A binder for this site on the DUF192 domain-containing protein has a mixed chemical problem to solve. The surface is mostly loops, where aromatic rings and prolines lie among charged side chains and exposed backbone. The binder must cover the nonpolar patches while leaving polar groups either a partner or access to water.

The target sequence is: MRKDSLKLFLILFLLACSTDNPKDKESKKIFHIKATCKGNILYLEVAETPEEIKKGLMFRESLPESTGMLFVFPGEDYLSFWMRNTYIPLSIAFLDSQGIIVDIQKMRPLDEKPHTSRKKASLAIETNEGWFQHHHIEIGDTFKIPGYTLIQN

The starting design, a 75-residue minibinder, is: MSEKEKEIRRDLEFLLEVAKVMKELGVEKLYFRGLMTEDGLVIDAMKKLSIKEVIEKFKEQGVSEENIKFLEENL

Here is the predicted structure of the unmutated complex.
Amino acid sequence: MRKDSLKLFLILFLLACSTDNPKDKESKKIFHIKATCKGNILYLEVAETPEEIKKGLMFRESLPESTGMLFVFPGEDYLSFWMRNTYIPLSIAFLDSQGIIVDIQKMRPLDEKPHTSRKKASLAIETNEGWFQHHHIEIGDTFKIPGYTLIQN
Amino acid sequence: MSEKEKEIRRDLEFLLEVAKVMKELGVEKLYFRGLMTEDGLVIDAMKKLSIKEVIEKFKEQGVSEENIKFLEENL
């Protein structure tokens, strides 16, 4: 059963705007998926539309402990991030499509210099600064993110 | 220079810094999450873009000749 096939019903009031397209309204995207790494749980909001990725964690004043945001890109390549309008001290982990962490960086509030991944990635996780270090999560460790990391056999 | 043009200059300076990193990495295109336009052309994170493509999008969006020259002279 494919949830995507029913997303169009919610579009316009008069159009039935049925299923939430993967681009569900911003307010409807405030829910978390459960990601795990080395037995640690991180609850992630998902940014996978251009509008969600553009906004990211801008304008927020805090994140609850062990929460963050997953950024989903359509392919695997270098990613360049900034902290414009972002007040929360963050750490970012860049992941390949298998969920392997290929790079981790700290990002200071309002720092507009580019934070560019040093390896190719298709996913990025932002969370509170120091969260990865506190949980002993390092480059080479694997996040399991249901629906977003490839199934390895 | 208007306040809007000053904000545009900040976006150009960010692009110059990304271009430096791209040269260091030896890459021609990457995903830009850090440019903010209302039309989505430059900040369309769903497309990989080169610096040349970003410049062309800025020209199409009406970025002044002075600002384009600044960018091109500092690449």

All structures and binding effects described here are inferred by computation, not measured. Each trial makes a change to the working design, meaning the best one so far, and is compared with it.

Trial 1. What does E17D, a shorter acid in the binder's first helix, do?

Result: Predicted affinity is about the same, and E17 stays. Both glutamate and aspartate rest against target P114, which suggests that this contact does not need the extra methylene.

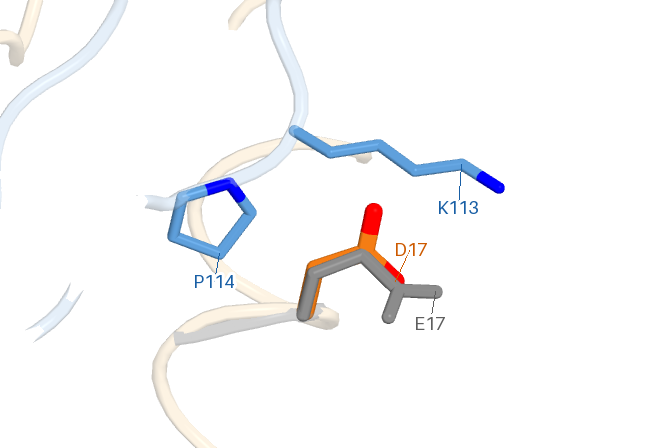
E17D near target K113 and P114, with the old binder overlaid on the new pose, the old side chain gray, the new one orange and target residues blue. Each close-up shows one of several predicted models, with close polar atoms joined by dashes; the text goes by what most predictions agree on, which may be fewer bonds.

Trial 2. What happens when V27T puts a hydroxyl into a binder loop?

Result: The design is predicted to bind much better, and T27 is carried forward. Like valine, threonine lies against target Y78. Elsewhere, binder R33 gains contact with target F71 and a salt bridge to E126, while binder L35 meets target W82. Threonine keeps valine's branched shape, and its polarity may suit this loop better, though the local contact alone does not explain the gain.

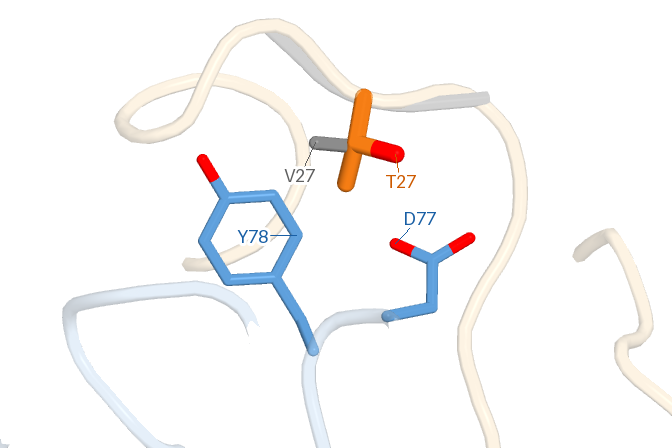
V27T beside target D77 and Y78.

Trial 3. How does the larger ring of Y31W fare in the binder's loop?

Result: Predicted affinity decreases sharply. Tyrosine sits against target F73, P74, G75, D77 and L79 and hydrogen-bonds to the G75 backbone. Tryptophan preserves the main-chain hydrogen bonds with target Y78 and S80 and most of the packing, but loses both the bond and the contact with G75. Tyrosine's shape and hydroxyl probably matter more here than ring area.

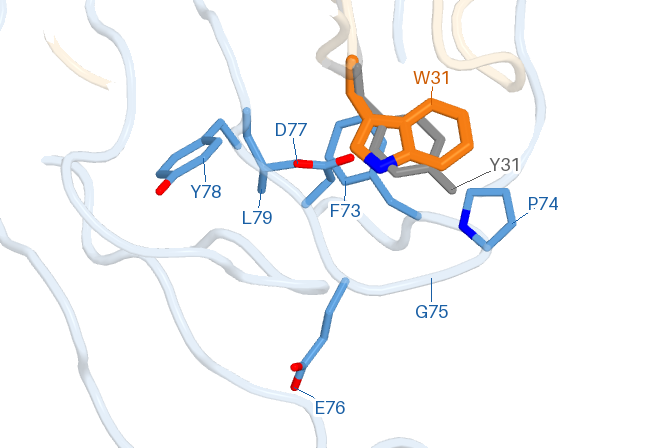
Y31W with the target stretch from F73 to L79.

Trial 4. What follows from R33P, which trades a long, charged loop residue for a compact ring?

Result: This change is expected to enhance affinity greatly, and P33 joins T27 in the working design. Arginine hydrogen-bonds to the target backbone at I53, K54, K55, S80 and W82, contacts I53, F71 and F81, and pairs with E126. Proline gives up those polar bonds and nestles against target S80, F81 and W82. Binder D44 also gains contact with target P50, and binder M46 with target E48 and T49. Proline may stiffen the loop and avoid the cost of stripping water from a charge, a cost that hydrogen bonds do not always repay.

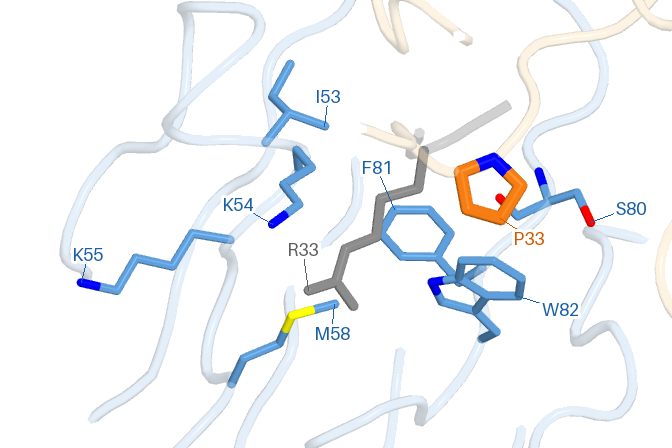
R33P among target I53, K54, K55, M58, S80, F81 and W82.

Trial 5. What is the effect of L30T, a smaller and more polar loop residue?

Result: The variant is predicted to bind much worse. Leucine's packing against target Y78 gives way to a hydrogen bond with that residue's backbone, and binder P33 loses contact with target F81. The new bond seems a poor substitute for nonpolar cover of the tyrosine.

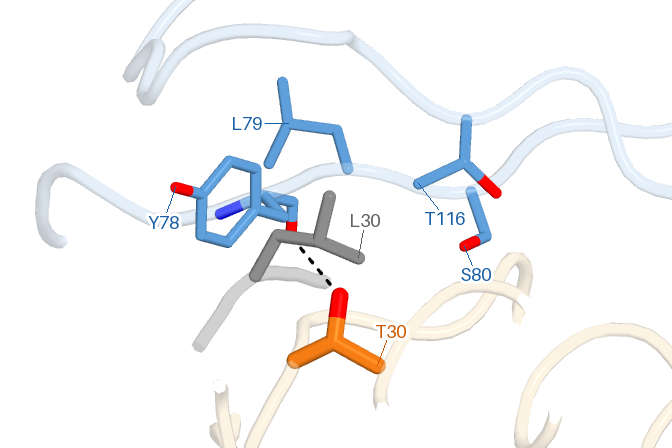
L30T near target Y78, L79, S80 and T116.

Trial 6. Farther along the binder, what does the positive charge of M46R do in a loop?

Result: A large decrease in predicted affinity follows. Methionine lies across target E48, T49, P50, I53 and P74. Arginine keeps most of these contacts and hydrogen-bonds to the E48 backbone, but forms no salt bridge with it. A charged group may be costly among the prolines and isoleucine of this patch.

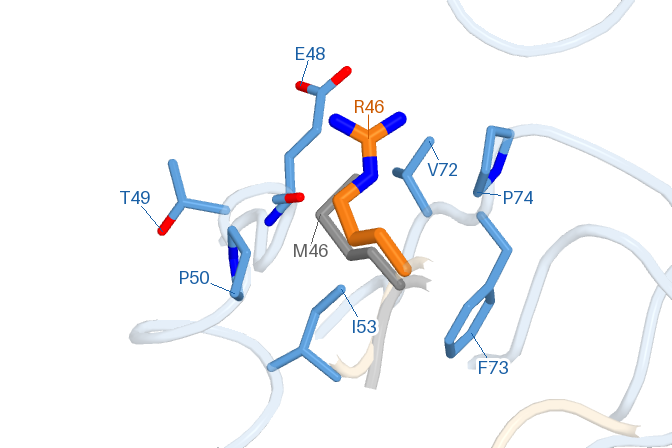
M46R with target E48, T49, P50, I53 and P74.

Trial 7. What happens when D11Q removes a charge from the binder's first helix?

Result: The change is expected to reduce affinity. Aspartate forms a salt bridge with target R84, whereas glutamine only grazes R84 and W82. The bridge from binder R10 to target E112 also disappears, as does binder P33's contact with target F81. Binder E7 pairs with target R84 instead, apparently without making up the loss.

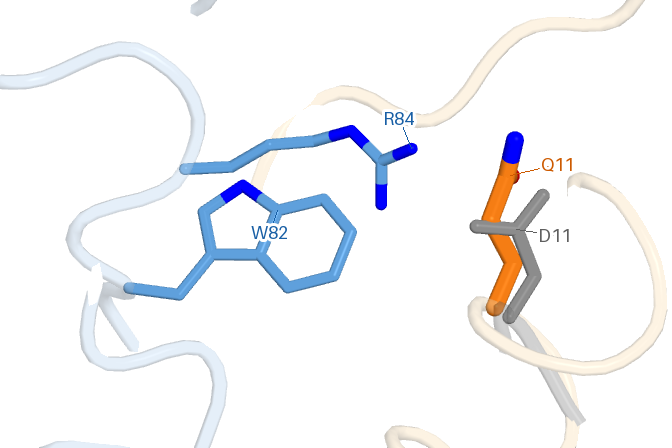
D11Q beside target W82 and R84.

Trial 8. How does M46Y, a ring tipped with a hydroxyl, compare with methionine?

Result: It is predicted to bind far worse. Tyrosine hydrogen-bonds to the backbone of target E48 and still touches E48, T49, P50 and P74, but no longer I53. A rigid ring may follow this surface less closely than a flexible chain does.

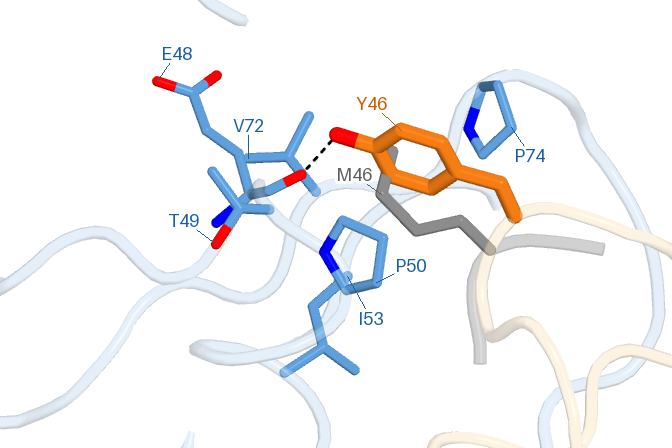
M46Y among target E48, T49, P50, I53, V72 and P74.

Trial 9. What comes of enlarging the neighbouring loop residue with A45L?

Result: Predicted affinity decreases greatly. Alanine touches target I53, while leucine meets P50 and K54 instead. Binder D44 loses target P50, and binder M46 loses target E48 and T49. The added bulk appears to displace its neighbours from their contacts.

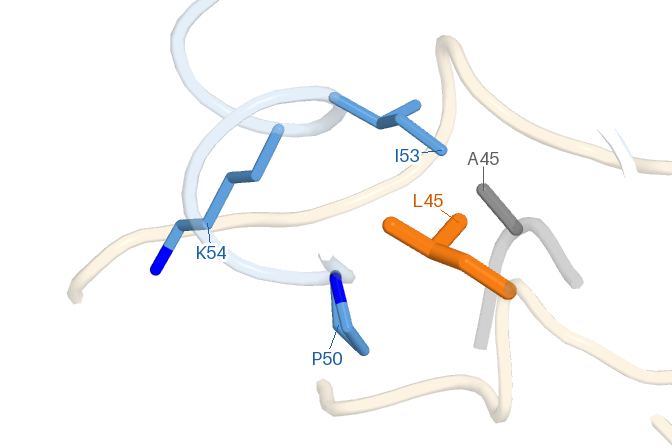
A45L near target P50, I53 and K54.

Trial 10. Does L30I, which only moves a side-chain branch, make a difference?

Result: The isomer is predicted to bind worse. Both residues contact target Y78, so the contacts offer no clear cause. Isoleucine and threonine both branch next to the backbone, which may suit this position poorly. Isoleucine's nonpolar character could explain its milder penalty.

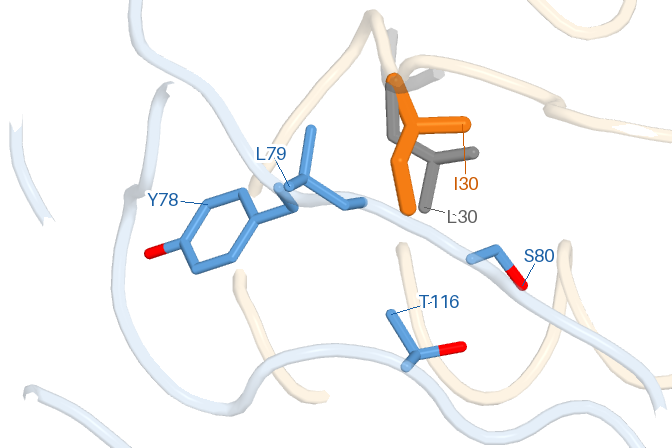
L30I with target Y78, L79, S80 and T116.

Trial 11. What does P33F, an aromatic ring in place of the loop proline, do?

Result: It is expected to reduce affinity severely. Proline fits against target S80, F81 and W82, but the variant cannot be placed on the target reliably, so its contacts are unknown. Excess bulk and lost backbone restraint are both plausible causes.

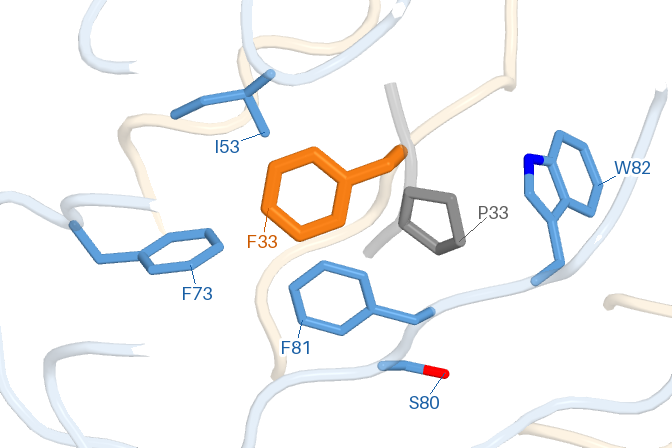
P33F overlaid on the earlier design's pose, with target I53, F73, S80, F81 and W82.

Trial 12. How does the loop respond to the small amide of Y31N?

Result: This design is predicted to bind much worse. No dependable bound arrangement emerges to compare with tyrosine's contacts around target F73 to L79. Together with the tryptophan trial, this suggests that the position needs both a ring and a well-placed hydrogen-bonding group.

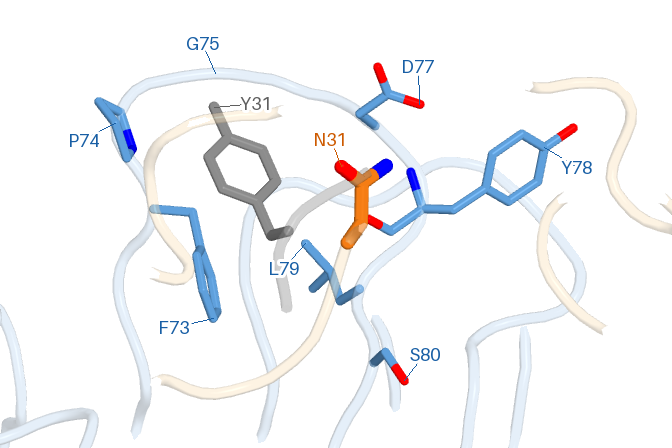
Y31N overlaid on the earlier design's pose, with target F73, P74, G75 and D77 to S80.

Trial 13. What does adding a hydroxyl to the next loop residue, F32Y, do?

Result: Predicted affinity decreases. Either ring makes only glancing contact with target S80, and the one other difference is a new salt bridge from binder E7 to target R84. These contacts do not explain the decline.

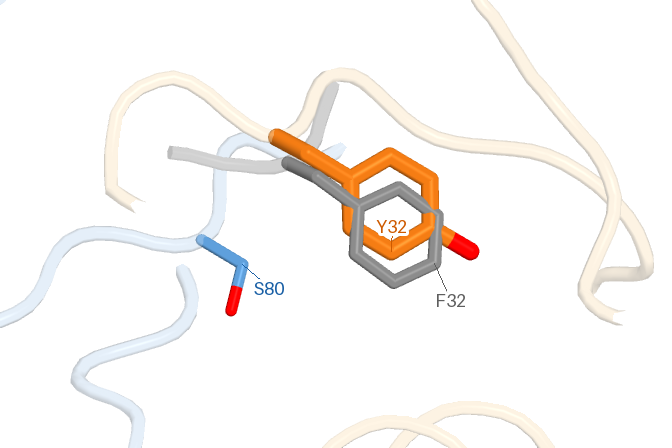
F32Y beside target S80.

Trial 14. What happens when T27S keeps the hydroxyl but drops the methyl group?

Result: The change is expected to reduce affinity greatly. Threonine rests on target Y78, while serine merely brushes D77. Binder L30 also loses target Y78, and binder Y31 loses its contact with target G75 and its main-chain bond to Y78. New contacts from the binder's first helix do not compensate. The methyl group may help seat this whole stretch of loop.

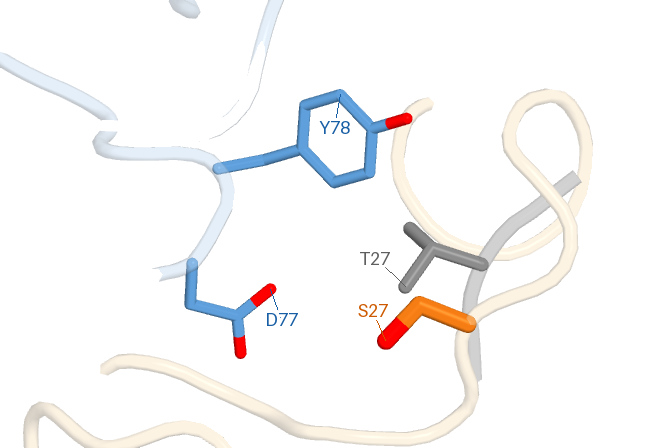
T27S near target D77 and Y78.

Trial 15. How does P33Q, flexible and polar but uncharged, fare?

Result: Glutamine is predicted to bind worse than proline. It recovers some of arginine's hydrogen bonds, to the target backbone at I53, S80 and W82, and touches I53 and F81. However, proline's packing against target S80 and W82 goes, and binder M46 loses target E48 and T49. Again, a compact, restrained residue seems worth more here than added hydrogen bonds.

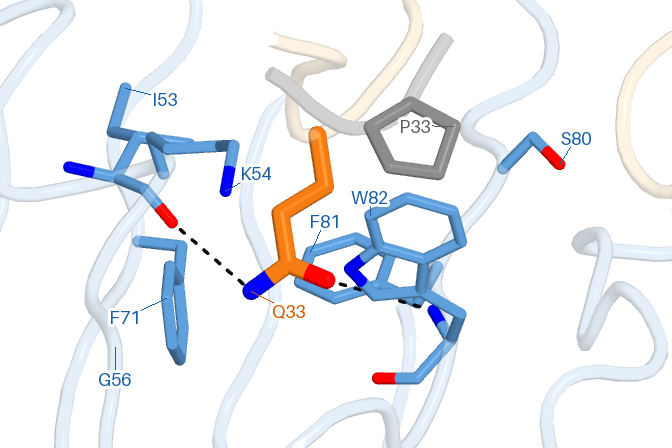
P33Q among target I53, K54, G56, F71, S80, F81 and W82.

Trial 16. What is the effect of M46F, a ring with no polar group?

Result: Predicted affinity decreases steeply. Phenylalanine touches the same target residues as methionine, but binder D44 loses target P50, and binder P33 exchanges target W82 for F73. With arginine and tyrosine also disfavored, the likely requirement is a slender, flexible, nonpolar chain.

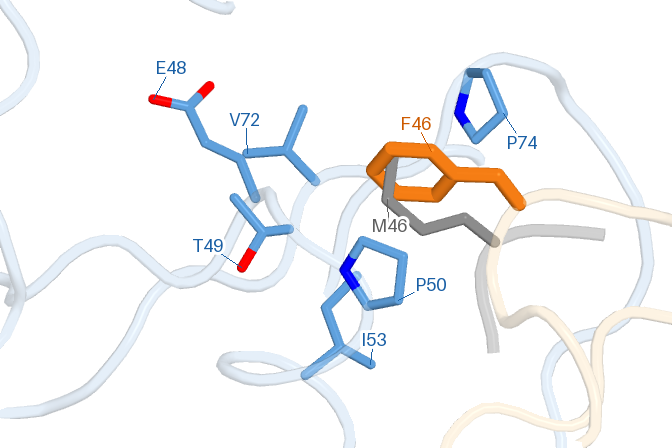
M46F with target E48, T49, P50, I53, V72 and P74.

Trial 17. What does T27N, an amide in place of the loop threonine, do?

Result: The variant is predicted to bind far worse. Asparagine keeps the contact with target Y78 and adds a hydrogen bond to D77, so the contacts leave the loss unexplained. Of the residues tried here, only threonine combines a branch next to the backbone with a hydroxyl, and both may be needed.

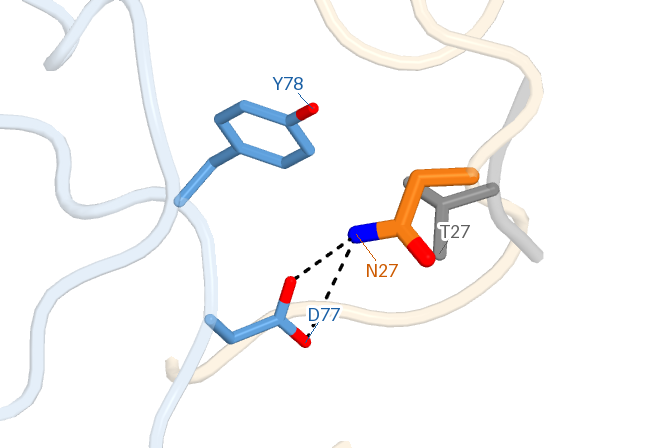
T27N beside target D77 and Y78, with the old binder overlaid on the new pose.

The best design overall carries V27T and R33P. It is predicted to bind much better than the starting design, and its interface is modelled with confidence.

Its sequence is: MSEKEKEIRRDLEFLLEVAKVMKELGTEKLYFPGLMTEDGLVIDAMKKLSIKEVIEKFKEQGVSEENIKFLEENL

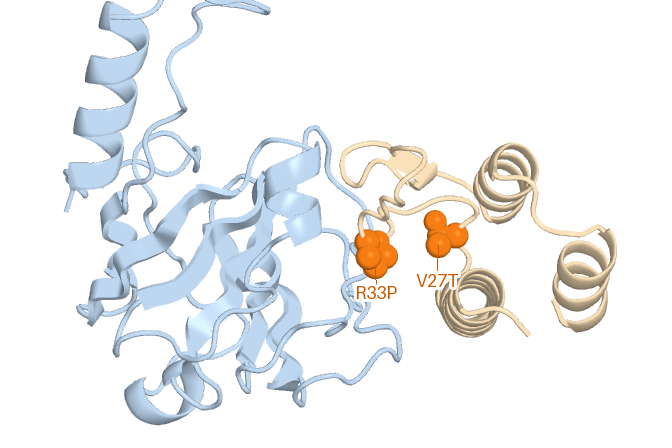
The whole final complex, with the target pale blue, the binder pale orange and the changed side chains, T27 and P33, as orange spheres.

The predictions favor a binder whose loop lies closely along target F73 to W82. Binder position 31 calls for tyrosine, which packs broadly and hydrogen-bonds to target G75 while its main chain pairs with target Y78 and S80. Threonine at binder position 27 and leucine at 30 suit target Y78. Proline at binder position 33 suits target S80, F81 and W82, with phenylalanine preferred over tyrosine just before it.

Near target P50 and I53, the predictions favor a small alanine at binder position 45 and a flexible methionine at 46. On the binder's first helix, they favor an acid at 11 opposite target R84 and accept either acid at 17. Binder F14 against target W82 and P114, and binder K48 paired with target D77, also belong to the modelled interface, though neither is tested.

The changes to avoid, by these predictions, are added bulk at binder positions 33, 45 and 46, branching next to the backbone at 30, and polar replacements chosen only to add a hydrogen bond. At this site, an extra bond repeatedly accompanies lower predicted affinity, and side-chain shape appears to be the better guide.